Side-chain changes in a minibinder against a DUF5064 protein

The target, a DUF5064 domain-containing protein from Pseudomonadales: MFKPGRLSRVHFPHGCSRQHFACDIEYSVHNDPDSGQVLQVSMRGEVDGKPFSEEFELHRDIAYNVFSRVARIAVRHGLCLPGGPVLHGRADYDAMFADIRNKLSLTADEPLPW

The starting binder, an 82-residue helical miniprotein: SSEYYQAVRFVAYFAYLFFLEQGVTEDAQRRVIRFLEEFVEEDVQDPKLRRLAERFIRRLKASPPEEADELFFEFIEELRQQ

Predicted structure:
């Protein structure tokens, strides 16, 4: 389920599958007067009951390149971002990527310093 | 640098999420391996980090899909410790 600044995914396998996972991704972009735009990402979840927790902080140029690269390469190799085989939650991932790109953009959303 | 290792760890997490979303199959594993291979080839220049990523890819290629999640956790933890 996508909301601006947050993506939550839960996948419960069917039949004989043994894998299930839950993942909650929270992200924000803040402007540091000295460092510029920084993307902060928090990922928390579990796979088959095994918990994970991760924090990232990436400056704008690196964050922008990483997200653009991830999306493009995933499509190229048939990972199920847009147009691939079955991908549960594709619309949610597309929305999150678009939200992150918009937050990192130097378009109309880039604040004037006042 | 620290931020560069964070970026690679971030990509590893998305490779892992993509793998999980596709149902942990041999097809999903092959696609994720190709994703990682291209990312490493194009974007990973640091020799130490490149060696870590290439070792991980070799281990994925040698493993059945039901064992891949352990390899992802090991790789992610290894990157975190850098």
């Amino acid at each position: 389920m996508f909301k601006p600044g947050r993506l939550s995914r839960v996948h419960f396998p069917h039949g004989c599958s043994r894998q299930h996972f839950a993942c909650d991704i929270e992200y924000s972009v803040h402007n540091d007067p000295d460092s510029g735009q920084v993307l902060q990402v928090s990922m928390r979840g579990e796979v088959d009951g095994k918990p994970f927790s991760e924090e990232f902080e990436l400056h704008r140029d690196i964050a922008y390149n990483v997200f653009s690269r991830v999306a493009r390469i995933a499509v190229r190799h048939g990972l199920c971002l847009p147009g691939g085989p079955v991908l549960h939650g594709r619309a949610d991932y597309d929305a999150m990527f678009a939200d992150i790109r918009n937050k990192l953009s130097l378009t109309a959303d880039e604040p004037l310093p006042w | 640098s620290s931020e560069y290792y964070q970026a690679v760890r971030f990509v590893a997490y998305f490779a892992y999420l993509f793998f999980l979303e596709q149902g942990v199959t041999e097809d999903a594993q092959r696609r994720v391996i190709r994703f990682l291979e291209e990312f490493v080839e194009e974007d990973v220049q640091d020799p130490k980090l490149r060696r870590l990523a290439e070792r991980f890819i070799r281990r994925l290629k040698a493993s059945p899909p039901e064992e891949a999640d352990e390899l992802f956790f090991e790789f992610i933890e290894e990157l975190r410790q850098q």

The site spans the target's strands and helices. Its hydrophobic surface includes Met43, Phe56, Phe67, Val70 and Phe97, with charged residues such as Arg9, Glu54, Arg69 and Arg76 alongside. The binder meets it mainly with helices 1 and 2, helped by helix 4.

All structures and binding changes here are computed predictions, unconfirmed by measurement. Each mutant is built on and compared with the parent, meaning the best design so far.

1. With Asp69Thr, the binder is predicted to hold the target more tightly. The aspartate on helix 4 only grazes target Gln19, whereas threonine hydrogen-bonds to it and rests against target Val47. A hydroxyl paired with a methyl group probably suits this partly polar, partly greasy spot. This mutant becomes the parent.

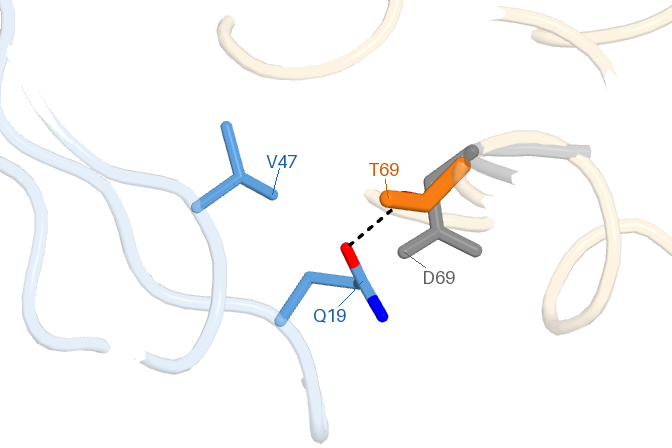
Asp69Thr beside target Gln19 and Val47, with the old side chain in gray, the new one in orange and target residues in blue. In every panel, a dashed line is a polar contact in that particular model; the text follows the consensus of the predictions, so the two can differ.

2. Glu38Asp yields a binder computed to be about equivalent to the parent. The shorter acid on helix 2 keeps the salt bridge to target Arg76, the hydrogen bond to His77 and the packing against Ile73, so either length seems to serve. The parent keeps Glu38.

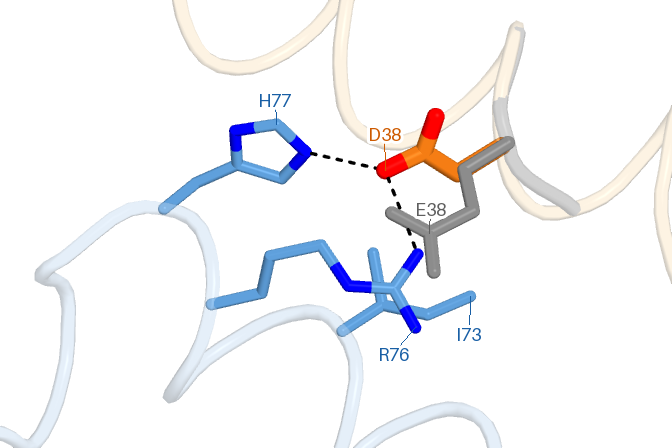
Glu38Asp with target Ile73, Arg76 and His77.

3. For Glu21Asp with Arg31Gln, the affinity prediction is a decline. On helix 1, Asp21 preserves the glutamate's links to target Arg9, Phe21 and Tyr93. On helix 2, Gln31 loses the arginine's hydrogen bond to the target's His77 backbone and its contact with Leu79. This mutant alone cannot separate the two effects, and neither mutation is kept.

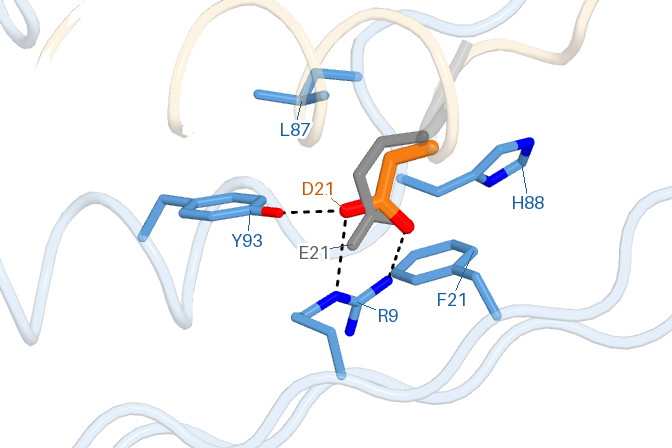
Glu21Asp among target Arg9, Phe21, Leu87, His88 and Tyr93.

4. After Tyr13Trp, predicted affinity holds. Both rings sit on helix 1 against target Met43, Phe52, Glu54 and Phe56, and both hydrogen-bond to Glu54. The larger ring apparently just repeats the tyrosine's work on these strands, and Tyr13 stays.

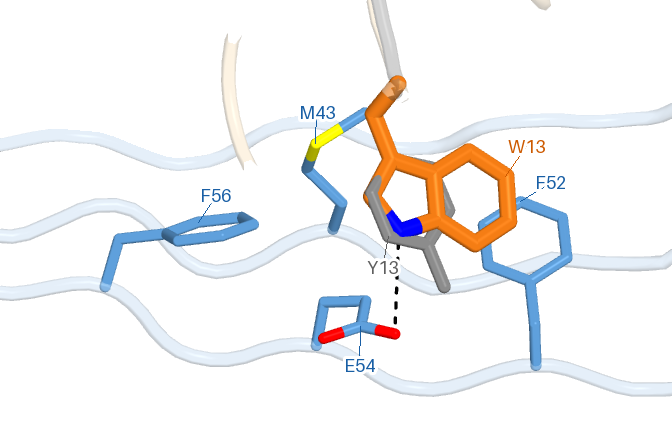
Tyr13Trp with target Met43, Phe52, Glu54 and Phe56.

5. With Arg31His, the modelled binder appears to bind about as tightly. Histidine lies against target His77 and Pro85, replacing the arginine's backbone hydrogen bond and its contact with target Leu79. That hydrogen bond therefore looks replaceable. The parent is unchanged.

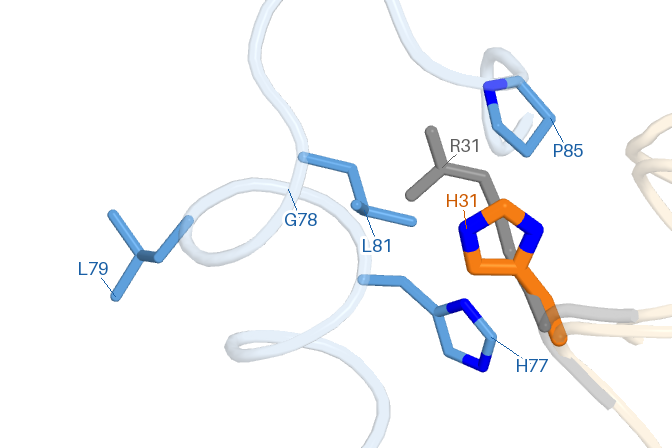
Arg31His near target His77, Gly78, Leu79, Leu81 and Pro85.

6. Glu21Asp, applied alone, yields a looser binder in the prediction. Aspartate retains the salt bridge to target Arg9 and the hydrogen bond to Tyr93, but here loses the packing against target Phe21 and Tyr93. Glutamate's extra methylene may let it satisfy the charge and the rings together. This mutation could also account for the decline in mutant 3, and it is dropped.

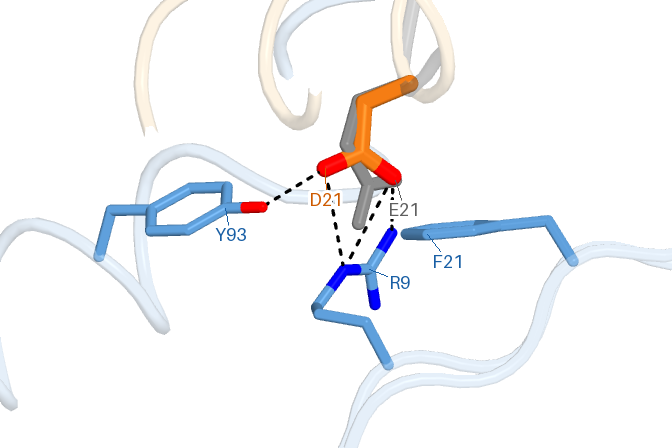
Glu21Asp with target Arg9, Phe21 and Tyr93.

7. For Glu21Ser, the computed result is a steep drop in affinity. Serine only brushes target Phe21 and His88, leaving neither the salt bridge to Arg9 nor the hydrogen bond to Tyr93. Losing both charge and reach plausibly costs more than shortening the acid. The parent keeps Glu21.

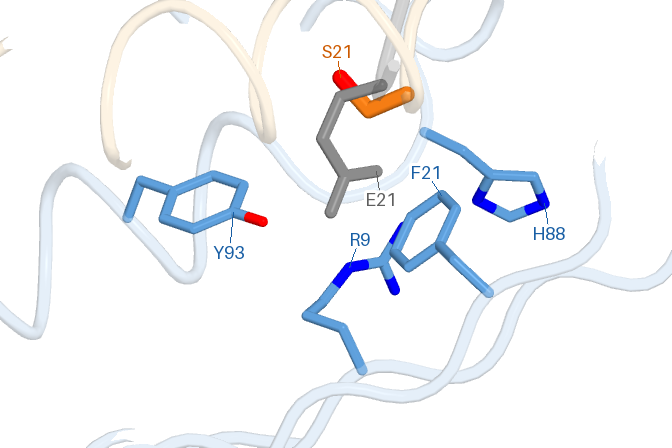
Glu21Ser with target Arg9, Phe21, His88 and Tyr93.

8. As a result of Ala7Leu and Gly23Phe, predicted affinity decreases. Leu7 presses on target Val66, which alanine hardly reaches, but nearby binder Glu3 loses contacts with target Leu58 and His59. Binder position 23, in a loop, has no lasting target contact before or after. Leucine might displace the start of helix 1, or the loop might need glycine's flexibility. Both mutations are set aside.

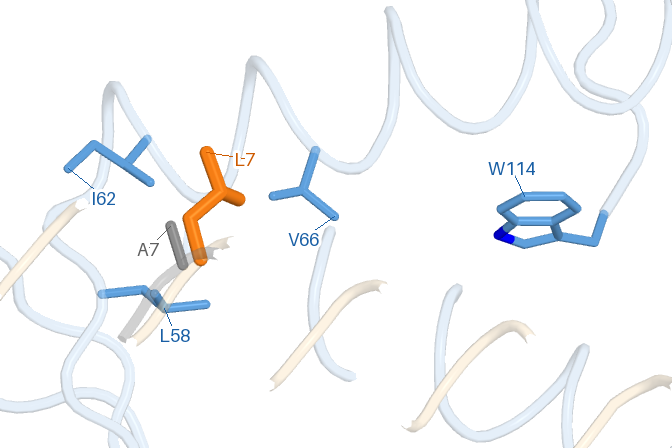
Ala7Leu near target Leu58, Ile62, Val66 and Trp114.

9. With Tyr13Leu, the binder is expected to bind about as well as the parent. Leucine still covers target Met43, Glu54 and Phe56, though it gives up Phe52 and the hydrogen bond to Glu54. Hydrophobic coverage seems to matter more here than a ring or a polar tip. The mutation is not carried forward.

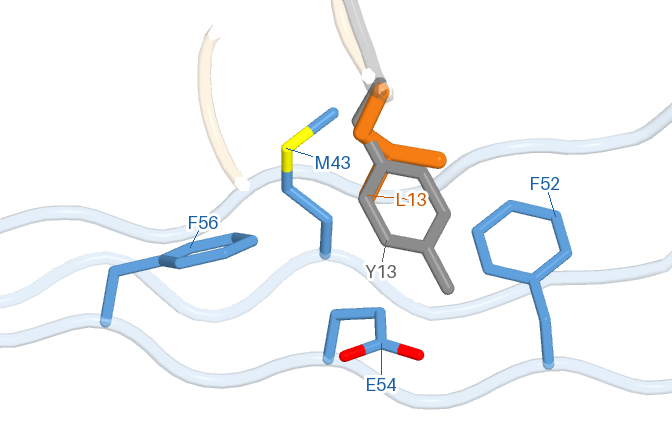
Tyr13Leu with target Met43, Phe52, Glu54 and Phe56.

10. Phe10Trp yields a binder predicted to be looser. This helix 1 position points into a hydrophobic pocket between the target's strands and a helix. Tryptophan picks up target Leu39 but loses Met43 and Val66, while binder Phe18 loses target Tyr93 and Phe97. The bulkier ring may keep helix 1 from seating properly, and the parent stands.

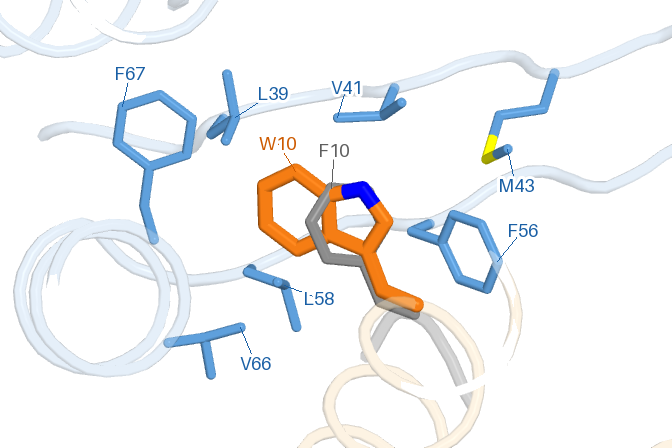
Phe10Trp among target Leu39, Val41, Met43, Phe56, Leu58, Val66 and Phe67.

11. For Glu21Gln, the affinity prediction falls below the parent's. Glutamine lies against target Gly89 and abandons the glutamate's partners, Arg9, Phe21 and Tyr93. Since the two side chains are nearly the same size, the negative charge is probably what anchors this one. Glu21 stays.

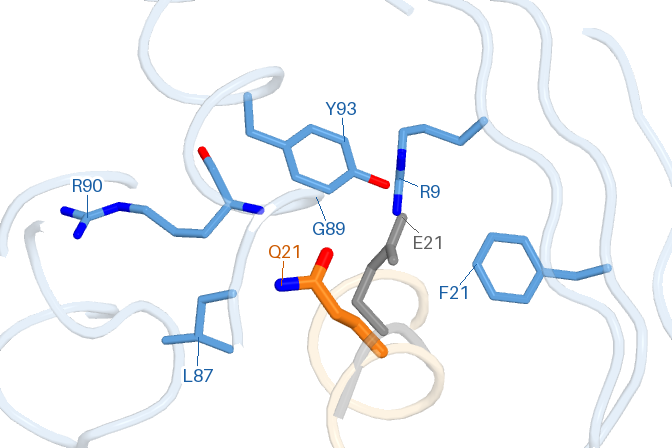
Glu21Gln with target Arg9, Phe21, Gly89 and Tyr93.

12. As a result of Tyr16Met and Asp43Trp, computed affinity increases. On helix 2, Trp43 trades a salt bridge with target Arg69 for a hydrogen bond to Asn65 and packing against Val66 as well as Arg69. On helix 1, Met16 only skims target Val47, where tyrosine sits firmly. The broad indole surface is a plausible source of the gain, but neither mutation is tested alone. Both enter the new parent.

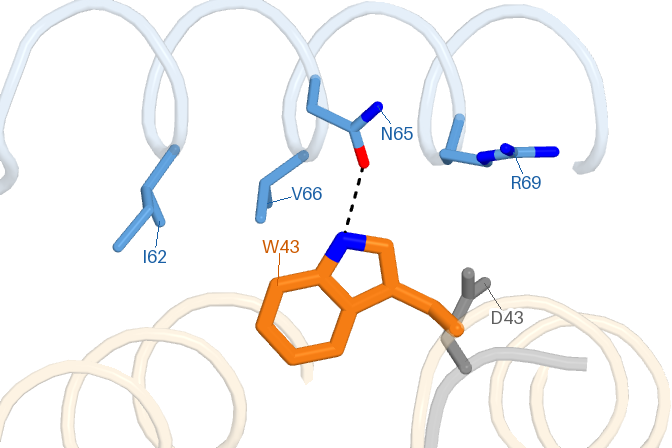
Asp43Trp with target Ile62, Asn65, Val66 and Arg69.

13. With Leu17Met, the binder appears about as tight in the model. Methionine on helix 1 keeps the leucine's contacts with target Phe21, Cys23 and Tyr93 and extends to Ile25. The cost of ordering a more flexible chain may offset that reach. Leu17 is retained.

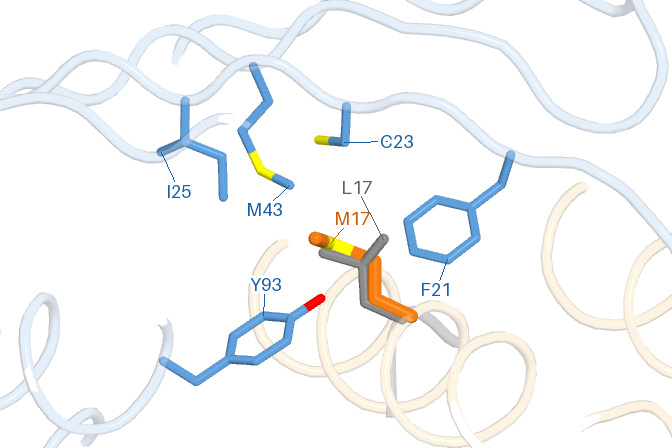
Leu17Met among target Phe21, Cys23, Ile25, Met43 and Tyr93.

14. Phe14Ile yields a binder predicted to roughly match the parent. Phenylalanine, midway along helix 1, nestles among target Ile25, Phe67, Tyr93, Met96 and Phe97, while isoleucine makes only glancing contact with the target. The contacts do not explain why this loss is tolerated. The parent keeps Phe14.

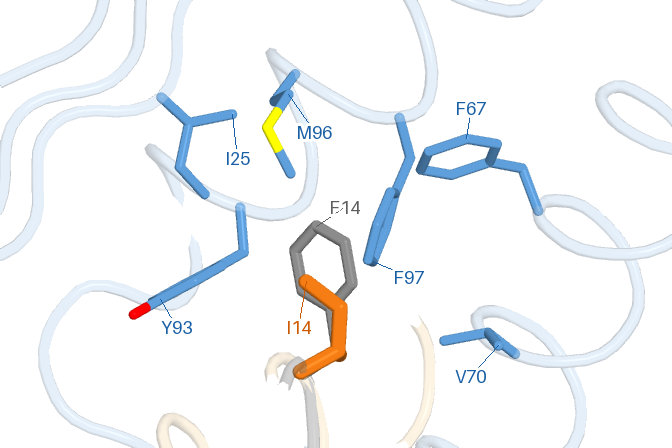
Phe14Ile among target Ile25, Phe67, Val70, Tyr93, Met96 and Phe97.

15. For Glu21Arg with Arg31Asp, the prediction is weaker binding. Arg21 puts a positive charge beside target Arg9, where glutamate forms a salt bridge. Asp31 makes no stable contact, whereas this parent's Arg31 leans on target Leu81. Charge repulsion fits the other results at binder position 21, although either mutation may contribute. Neither is kept.

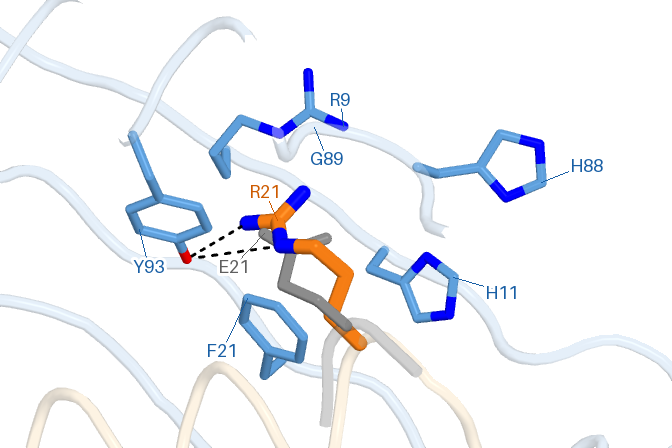
Glu21Arg near target Arg9, His11, Phe21, His88, Gly89 and Tyr93.

16. After Leu20Trp, modelled affinity holds. Tryptophan, near the end of helix 1, keeps target Gln19, Phe21 and Val47 and adds His20 and Asp48. Binder Thr69, however, loses its hold on target Gln19 and Val47, so the two side chains may be competing for one patch. Leu20 stays.

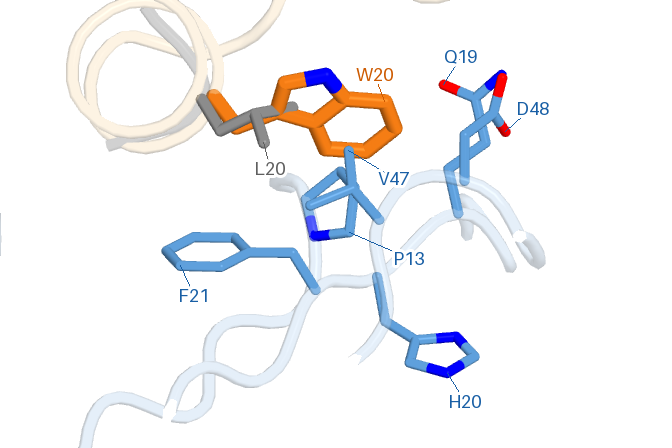
Leu20Trp with target Gln19, His20, Phe21, Val47 and Asp48.

17. With Phe10Leu, the binder is predicted to bind more tightly. Leucine keeps target Met43, Phe56 and Phe67 and lets go of Val41. Among other shifts, binder Phe14 reaches target Met43, and binder Arg31 regains target His77 and Leu79. Taken with the tryptophan result, this suggests that less bulk here lets helix 1 settle better. This mutant becomes the parent.

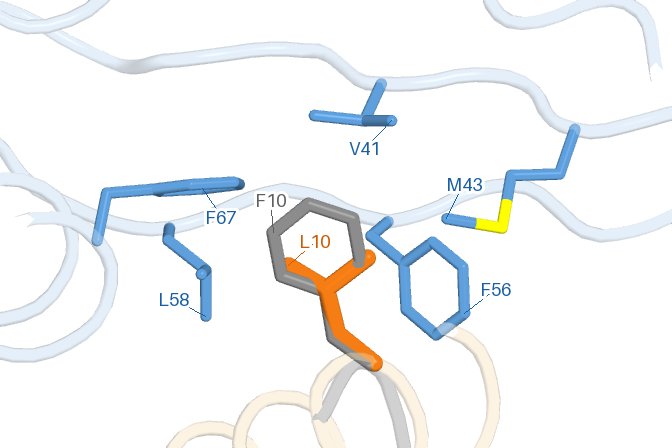
Phe10Leu among target Val41, Met43, Phe56, Leu58 and Phe67.

18. Gln6Ala yields a binder with about the same computed affinity. Glutamine, early in helix 1, hydrogen-bonds to the backbone of target Glu57, while alanine just brushes target Phe56. The bond may be worth little because water can replace it. The parent keeps Gln6.

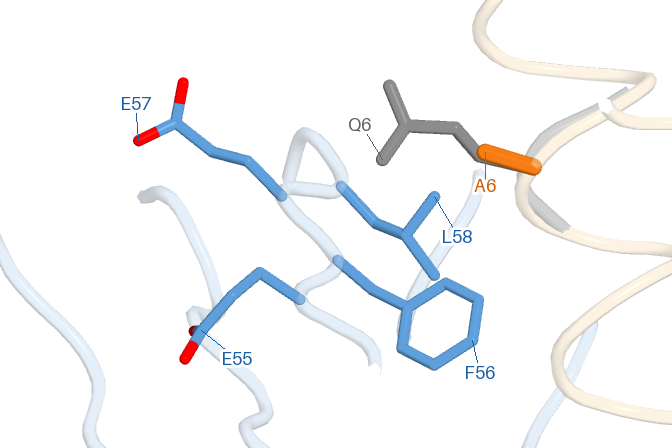
Gln6Ala beside target Glu55, Phe56, Glu57 and Leu58.

The best design overall is mutant 17, which carries Phe10Leu, Tyr16Met, Asp43Trp and Asp69Thr and is predicted to bind far better than the start. Its sequence: SSEYYQAVRLVAYFAMLFFLEQGVTEDAQRRVIRFLEEFVEEWVQDPKLRRLAERFIRRLKASPPEEATELFFEFIEELRQQ

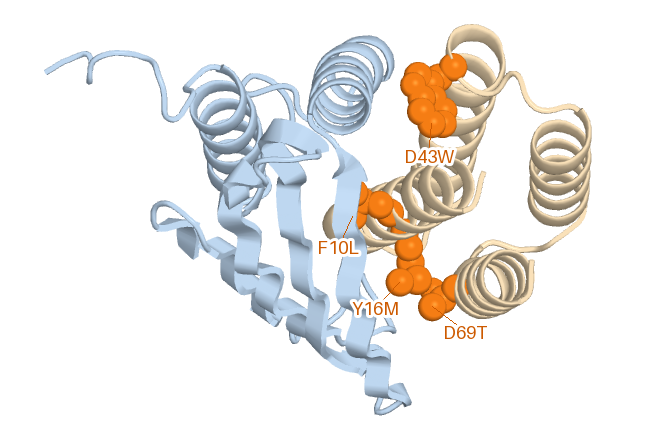
The final complex, with the target in pale blue, the binder in pale orange and the side chains that differ from the start as orange spheres.

What does this target want from a binder? The predictions favor a hydrophobic face on helix 1, built from Leu10, Tyr13, Phe14, Leu17, Phe18 and Leu20, with Phe35 and Phe39 alongside on helix 2. Fit seems to count for more than bulk. Binder position 10 does better with leucine than phenylalanine, and worse with tryptophan. Position 13 accepts tyrosine, tryptophan or leucine, and the hydrophobic alternatives tried at 14, 17 and 20 change little.

The clearest polar preference is glutamate at binder position 21, which has the charge to pair with target Arg9 and the length to lie against target Phe21 and Tyr93. The predictions also favor threonine at binder position 69, facing target Gln19 and Val47, and binder Trp43 together with Met16. Either acid serves at binder position 38, and the hydrogen bonds from binder Gln6, Tyr13 and Arg31 each look dispensable.

The changes to avoid, by these predictions, are shortening, neutralizing or reversing the charge of binder Glu21, enlarging position 10, and adding bulk at positions 7 and 23 together.